The target was a STAS domain-containing protein from Leptospira, possibly a single domain of a longer chain. The site lay along two helices and nearby loops, where hydrophobic side chains sat among polar and charged ones.

Target sequence: MARKTKYLSIREIENAYEIQVHSKEYTPEVEDEITSVIAMLFFQTRSHIQLDVTSLNSIPQAFLTQILRLAKDLRMKKRVLVLLGVPYSVYFVLQRFQLLSLFFQTKEGMIRKKFHNPLLAKEESQG

Starting nanobody: EVQLVESGGGLVQPGGSLRLSCAASDYTSNIYVMGWYRQAPGKGREFVAAIVRNILTGYADSVKGRFTISRDNSKNTVYLQMNSLRAEDTAVYYCAAQRRKHLQPKYWGQGTQVTVSS

In silico complex, binder last:
Amino acid sequence: MARKTKYLSIREIENAYEIQVHSKEYTPEVEDEITSVIAMLFFQTRSHIQLDVTSLNSIPQAFLTQILRLAKDLRMKKRVLVLLGVPYSVYFVLQRFQLLSLFFQTKEGMIRKKFHNPLLAKEESQG
Amino acid sequence: EVQLVESGGGLVQPGGSLRLSCAASDYTSNIYVMGWYRQAPGKGREFVAAIVRNILTGYADSVKGRFTISRDNSKNTVYLQMNSLRAEDTAVYYCAAQRRKHLQPKYWGQGTQVTVSS
């Protein structure tokens, strides 16, 4: 079932929920909505979560830190947060600090606009 | 640091209702998620319901449409309204909370017994 919020659309896709951000500007309100939706899906479902931030002009370090916390929470339940649409600068920060493994993606998958869900190709269910 | 006290459990007939309450000792800060888990004999603790930032609610599939979580911030209390109760809802119900922006529960109450039996 698809839903919208002020800044997001959410839909169920094969073995995951997709969150698409529609705001161009990062604000704390956008971040709060993203993190609240991820928390809702964490509790309500056993599915993987895909977060597409292609539209955002920037991702501040504090927001990236929160995304990492959420990715770790999901990983503890054998679920994956798929992060799409980040700029190269964010990708390189994740690479430099050896944090890419939390997201189960290649460089091309993480920084590309959404084309496919890599979680479906692995046929892994939620843990 | 955060202490949780559950109340409202008891014995109820199938189809009946109960309302559980959980009061938190520290209402002044960072309680990001509050929720309910349950544990039936011989089983692991399972998720029932959560409320995140007083805005978003989530439910296990087995209780959707029958249970409602709500929160009263003036009393720093979360409630679980349980309707249309079934024998399989019999369990010890635990209140759980986490502060900061983590989702995994850290603080737990002592539990309250809910028994659904004729």

Every structure and every verdict on binding here came from computation, with no experiment behind it. Residues are numbered sequentially along each chain, without an antibody numbering scheme.

At the start, the binder's V33, F47 and A50 gathered around target F43, and its L103 lay against target A39, F42, F43 and L70. Binder R53 and K101 formed salt bridges with target D32 and E31, respectively.

The first round tried V52->T in CDR2, and it ranked lower. The valine had only grazed target A39 and F43. Threonine has a similar shape but replaces a methyl with a hydroxyl, which may have been unwelcome there, though the variant gave no reliable pose to confirm this.

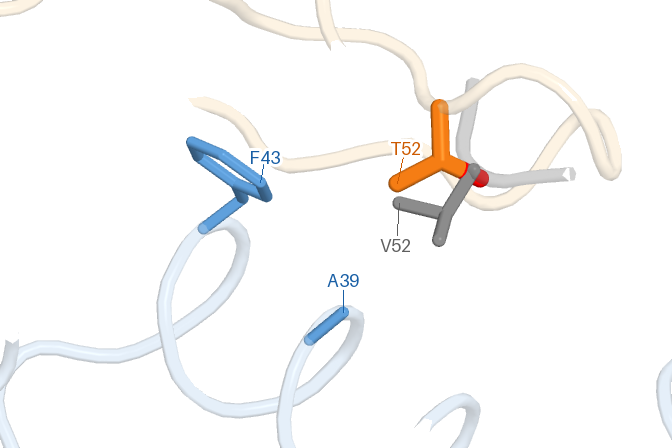
V52->T near target A39 and F43, with the old side chain gray, the new one orange and target residues blue. The close-ups each come from a single predicted structure, whose polar contacts are dashed; only those that persist from model to model count as bonds in the text.

K101->R in CDR3 left the ranking about level, and the starting design remained the current lead. The lysine had paired with target E31 and hydrogen-bonded through the backbone to Q66. Arginine kept the charge, but its contacts could not be placed with confidence.

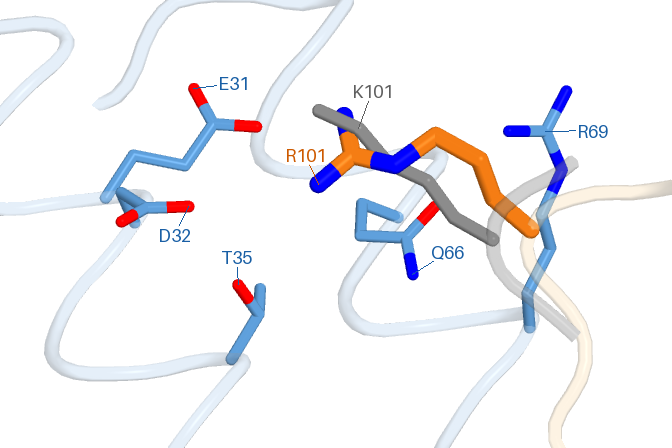
K101->R with target E31, D32, T35, Q66 and R69.

With G58->S in CDR2, predicted binding was far stronger, and the variant became the current lead. Glycine had scarcely reached target Q44, whereas serine hydrogen-bonded to it and rested against M1 and M40. Binder Y32 and V33 also met target A39, and framework Y37 bonded to the backbone of target F43, while binder K101 left target Q66. A small polar side chain apparently helped seat the whole binding face.

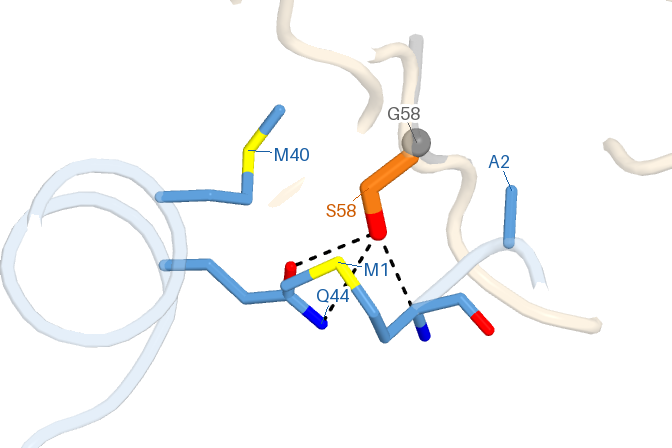
G58->S with target M1, A2, M40 and Q44, the old binder laid onto the new pose.

V33->A in CDR1 was expected to reduce affinity. Valine had spanned target A39 and F43, but alanine reached only F43. Binder L56 also lost target M40, and binder K106 lost its bond to the target F43 backbone. The missing methyl groups probably left this hydrophobic patch underfilled.

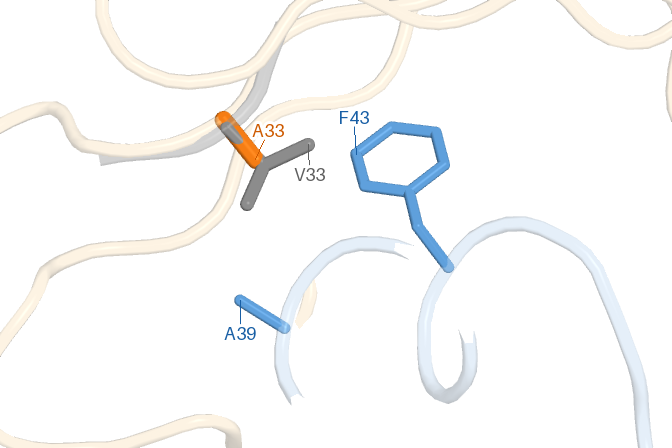
V33->A beside target A39 and F43.

Tried again on the current lead, V52->T was predicted to be tolerated, with no clear gain, and was not kept. Valine had touched target S36 and M40, while threonine retained only S36 in a shifted pose. Binder N54 gained a hydrogen bond to target S36, but binder R53 lost its salt bridge and F47 and A96 left target F43, changes that may have balanced out.

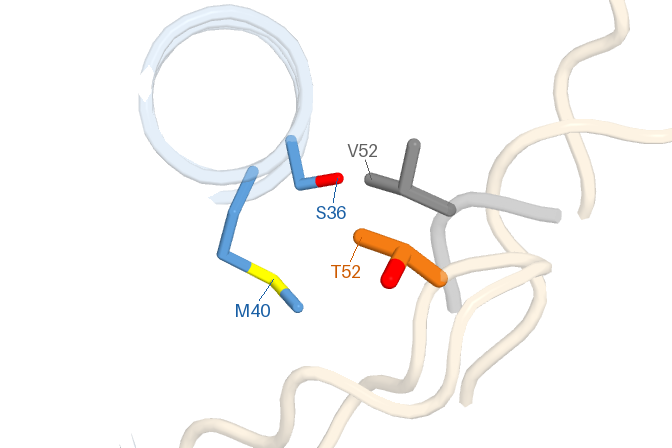
V52->T beside target S36 and M40.

The combination V52->T/T57->I/K101->E ranked lower. In CDR2, I57 found target A2, but T52 drew back from S36 and M40. In CDR3, E101 formed a salt bridge with target R69 and lay against T35 and A39. Meanwhile, binder L103 lost target L70, L56 lost target M40 and R53 lost target D32. The new charge pair may not have repaid the lost packing, though no single mutation could be blamed.

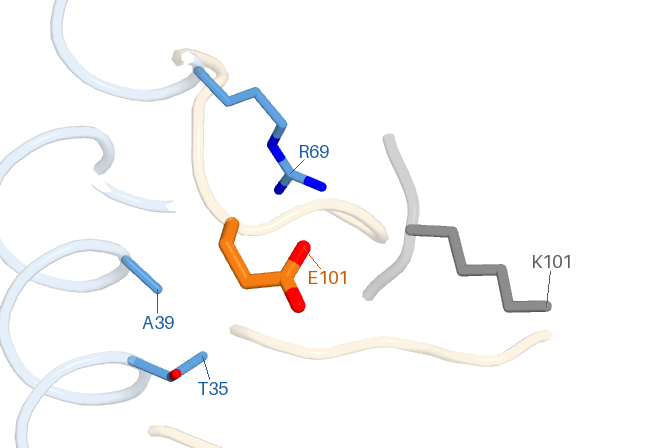
K101->E with target T35, A39 and R69, the old binder laid onto the new pose.

G35->Y/A50->G/R53->N/L103->N was predicted to be severely damaging, and no dependable pose emerged. Binder G35 and A50 had sat by target F43, R53 had paired with target D32, and L103 had covered target A39, F42, L70 and D73. Crowding from tyrosine, a gap left by glycine, the lost charge and a polar amide in place of leucine were all plausible causes.

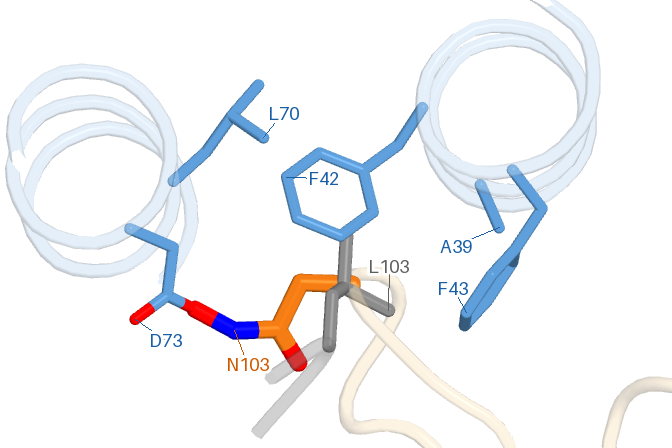
L103->N with target A39, F42, F43, L70 and D73.

H102->S in CDR3 ranked far lower. Serine made a hydrogen bond to target D73, which histidine had only brushed, but the pose moved. Binder Y32 lost target S36 and A39, and V33 also lost A39. The cost seemed to lie in this displacement of CDR1 more than in the serine's own contact.

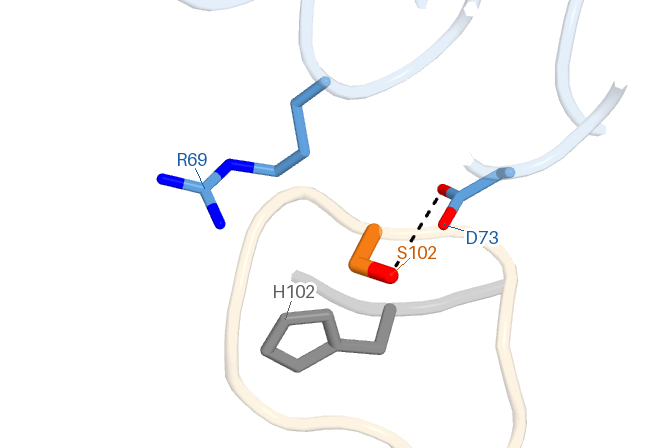
H102->S near target R69 and D73.

Y32->E/V52->T/Q104->S was expected to enhance affinity and became the current lead. In CDR1, E32 kept the tyrosine's hydrogen bond to target S36 but gave up T35 and A39. Binder T52 held target S36 and M40, and S104 in CDR3 kept target F42 while releasing M76 and K77. Binder N54 gained hydrogen bonds to target D32 and S36, and V33 reached target M40 as L56 left it. The added polar bonds may have helped, but the credit belonged to the set.

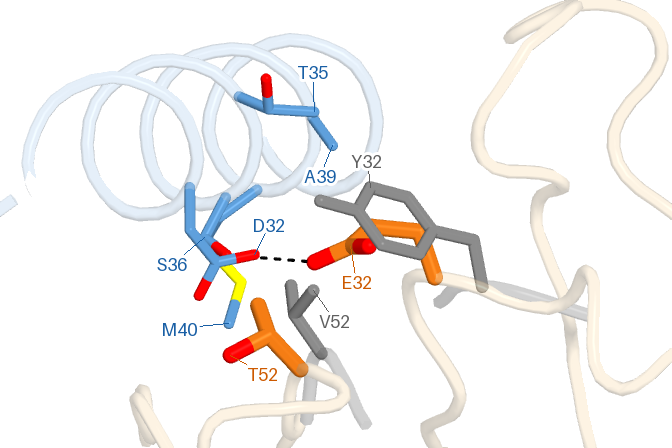
Y32->E and V52->T with target D32, T35, S36, A39 and M40.

On this background, H102->S made little difference to predicted binding and was not adopted. Serine, like histidine, hardly touched target D73. Binder Q98 gained a hydrogen bond to the target F43 backbone, while K101 lost its backbone bond to target R69. The earlier penalty therefore appeared to depend on the surrounding sequence and pose.

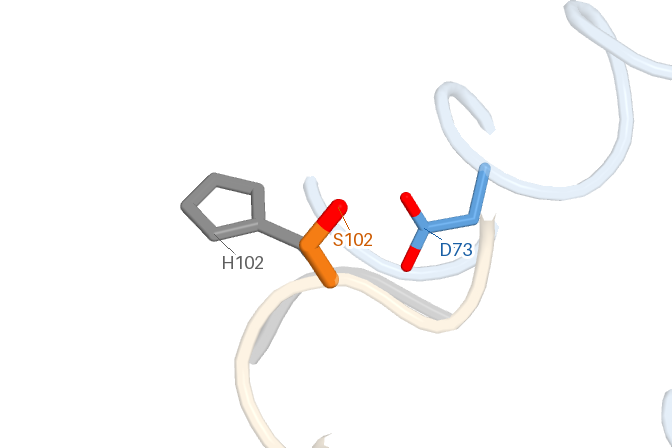
H102->S near target D73.

Predicted binding was much weaker with G35->S/T52->H/S104->P, which had no trustworthy pose. Binder G35 had been close to target F43, T52 against target S36 and M40, and S104 against target F42. Larger side chains might have crowded the first two positions, or proline might have bent CDR3 unfavorably next to L103.

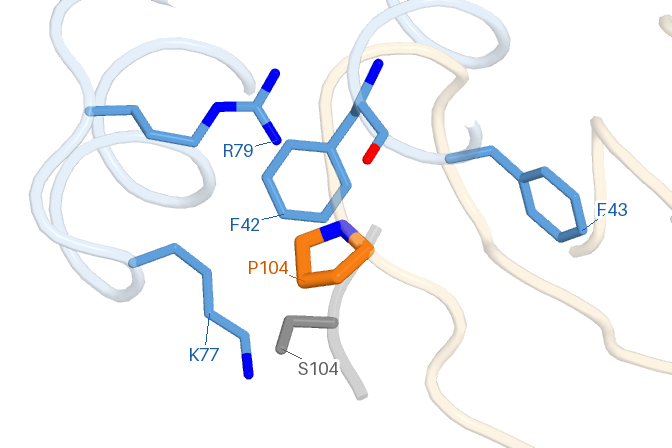
S104->P with target F42, F43, K77 and R79, the variant laid onto the earlier design's pose.

K106->E in CDR3 was predicted to be damaging. Lysine had lain along target F43 and hydrogen-bonded to its backbone, whereas glutamate found no lasting partner. Binder N54 also lost its bonds to target D32 and S36, and L103 lost target A39. New contacts, including binder P105 with target F43, apparently did not compensate.

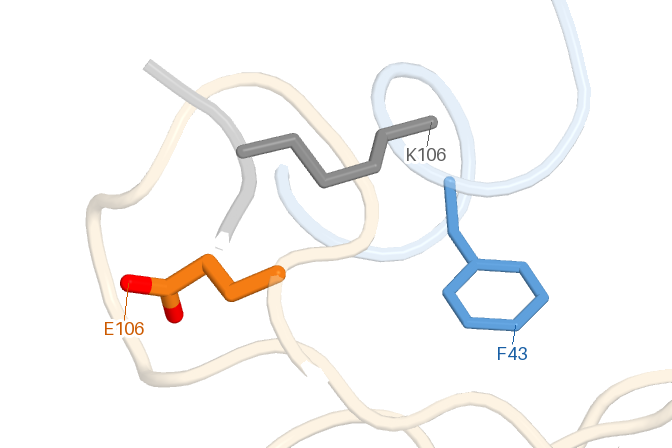
K106->E near target F43.

N54->S/L56->Y/L103->V ranked below the current lead. In CDR2, S54 kept the bond to target S36 but not D32, while the larger Y56 bonded to target R3 and spread over T5, S36, V37 and M40. Binder V103 retained target F42 but left A39, L70 and D73, turning toward K77 and R79. The broad tyrosine contact may have been outweighed by losses at the two shortened side chains.

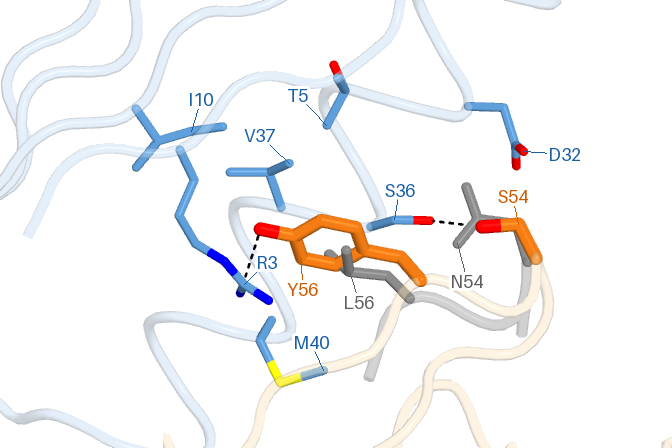
L56->Y and N54->S with target R3, T5, I10, D32, S36, V37 and M40.

I55->G/T57->L/Q98->L/K106->E was predicted to be advantageous and was carried forward as the current lead. Binder position 55 had no steady contact before or after, and L57 gave up the threonine's hydrogen bond to target R3. In CDR3, L98 traded a bond to the target A39 backbone for nonpolar contact with both F42 and F43, and E106 now formed a salt bridge with target K77. Leucine may have covered the aromatic rings well enough to make K106 dispensable. Since K106->E alone had ranked lower, any value it had probably depended on its companions.

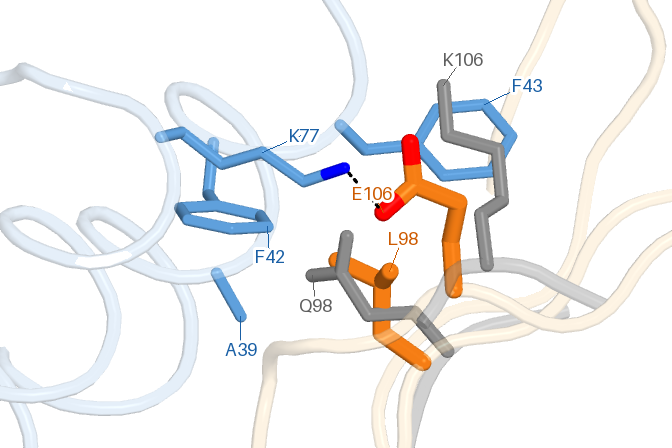
Q98->L and K106->E with target A39, F42, F43 and K77.

For L57->V/S58->Y/L103->P, predicted binding was weaker. Binder V57 gained a backbone bond to target R3, and Y58 leaned on R3, M40 and Q44 but lacked the serine's hydrogen bond to Q44. Binder P103 kept only target F42, losing A39, L70 and the backbone bond to D73, which fit proline's short reach and missing amide hydrogen. The damage could have come from either position 58 or 103, or from the whole set.

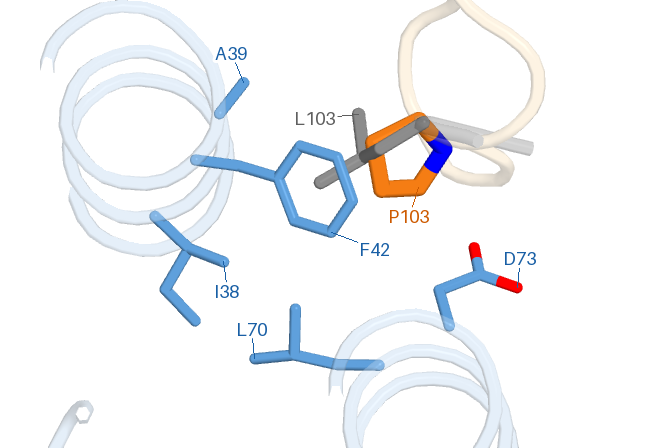
L103->P with target I38, A39, F42, L70 and D73.

E32->P/G55->Q/L57->R was expected to reduce affinity sharply. Binder E32 had touched target T35 and A39 and hydrogen-bonded to S36, but proline merely skimmed A39. Neither Q55 nor R57 made a firm contact. Binder R100 also lost target T35 and its salt bridge with D32, suggesting that the grip on this end of the helix had loosened.

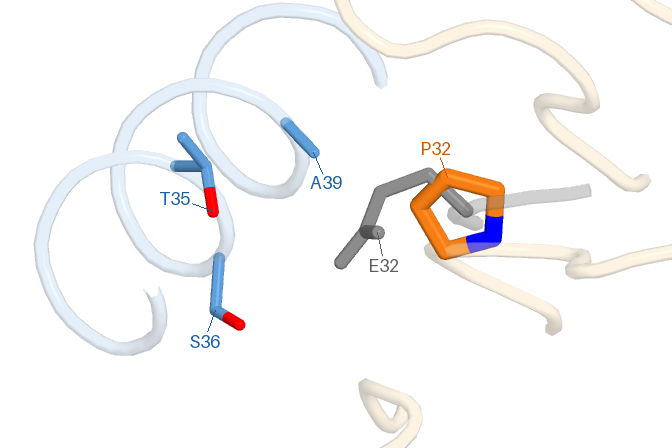
E32->P beside target T35, S36 and A39.

E32->Y/R99->D/H102->D/L103->F ranked far lower. Binder Y32 kept the bond to target S36, and F103 touched the same residues as leucine but lost the backbone bond to target D73. Binder D99 had no steady contact, and D102 sat loosely by target R69 and D73. The salt bridges from binder R100 to target D32 and from binder E106 to target K77 both disappeared. Extra negative charge or the bulkier ring may have disturbed CDR3, but the effects could not be separated.

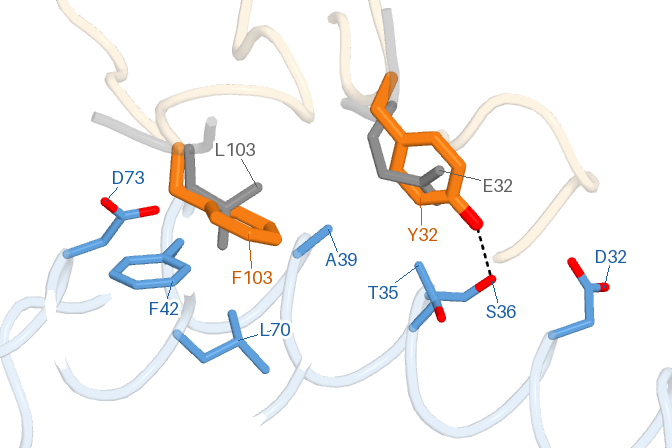
L103->F and E32->Y with target D32, T35, S36, A39, F42, L70 and D73.

The best design overall combined G58->S, Y32->E/V52->T/Q104->S and I55->G/T57->L/Q98->L/K106->E. It ranked far above the start, and its interface was predicted with confidence.

Final sequence: EVQLVESGGGLVQPGGSLRLSCAASDYTSNIEVMGWYRQAPGKGREFVAAITRNGLLSYADSVKGRFTISRDNSKNTVYLQMNSLRAEDTAVYYCAALRRKHLSPEYWGQGTQVTVSS

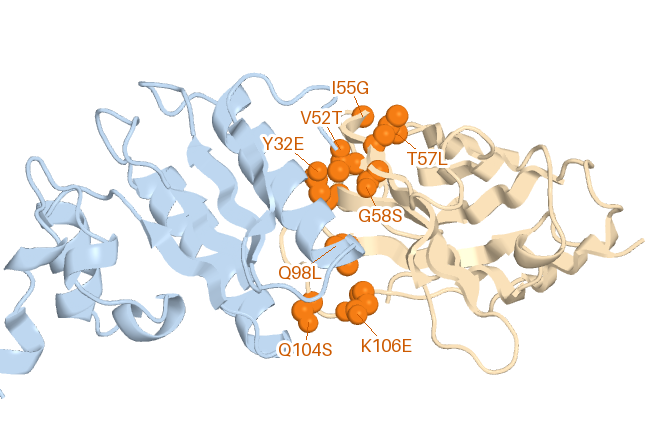
The whole final complex, with the target pale blue, the binder pale orange and side chains that differ from the start as orange spheres.

The predictions favored a binder that enclosed the target's hydrophobic patch at A39, M40, F42 and F43. Binder V33, Y37, F47, A50, A96 and L98 surrounded target F43, and alanine at 33 appeared too small. Binder L103 reached target A39, F42 and L70 and bonded through its backbone to D73. Every design that replaced it ranked lower, though always with other mutations present.

Around that core, the predictions favored well-placed polar groups. The clearest was binder S58, a small hydrogen-bonding partner for target Q44 and the only mutation to improve the ranking alone. Binder E32 and N54 bonded to target S36, binder N54 and R100 engaged target D32, and binder E106 paired with target K77 in the design carrying L98.

The predictions argued against thinning the core packing and, less firmly because they came in combinations, against prolines at binder 32, 103 and 104, larger residues at 35 and 52, and aspartates at 99 and 102. Mutations at 52, 102 and 106 varied with their background, and a new hydrogen bond or salt bridge was seldom favored when it came at the cost of packing along the target's T35 to Q44 helix.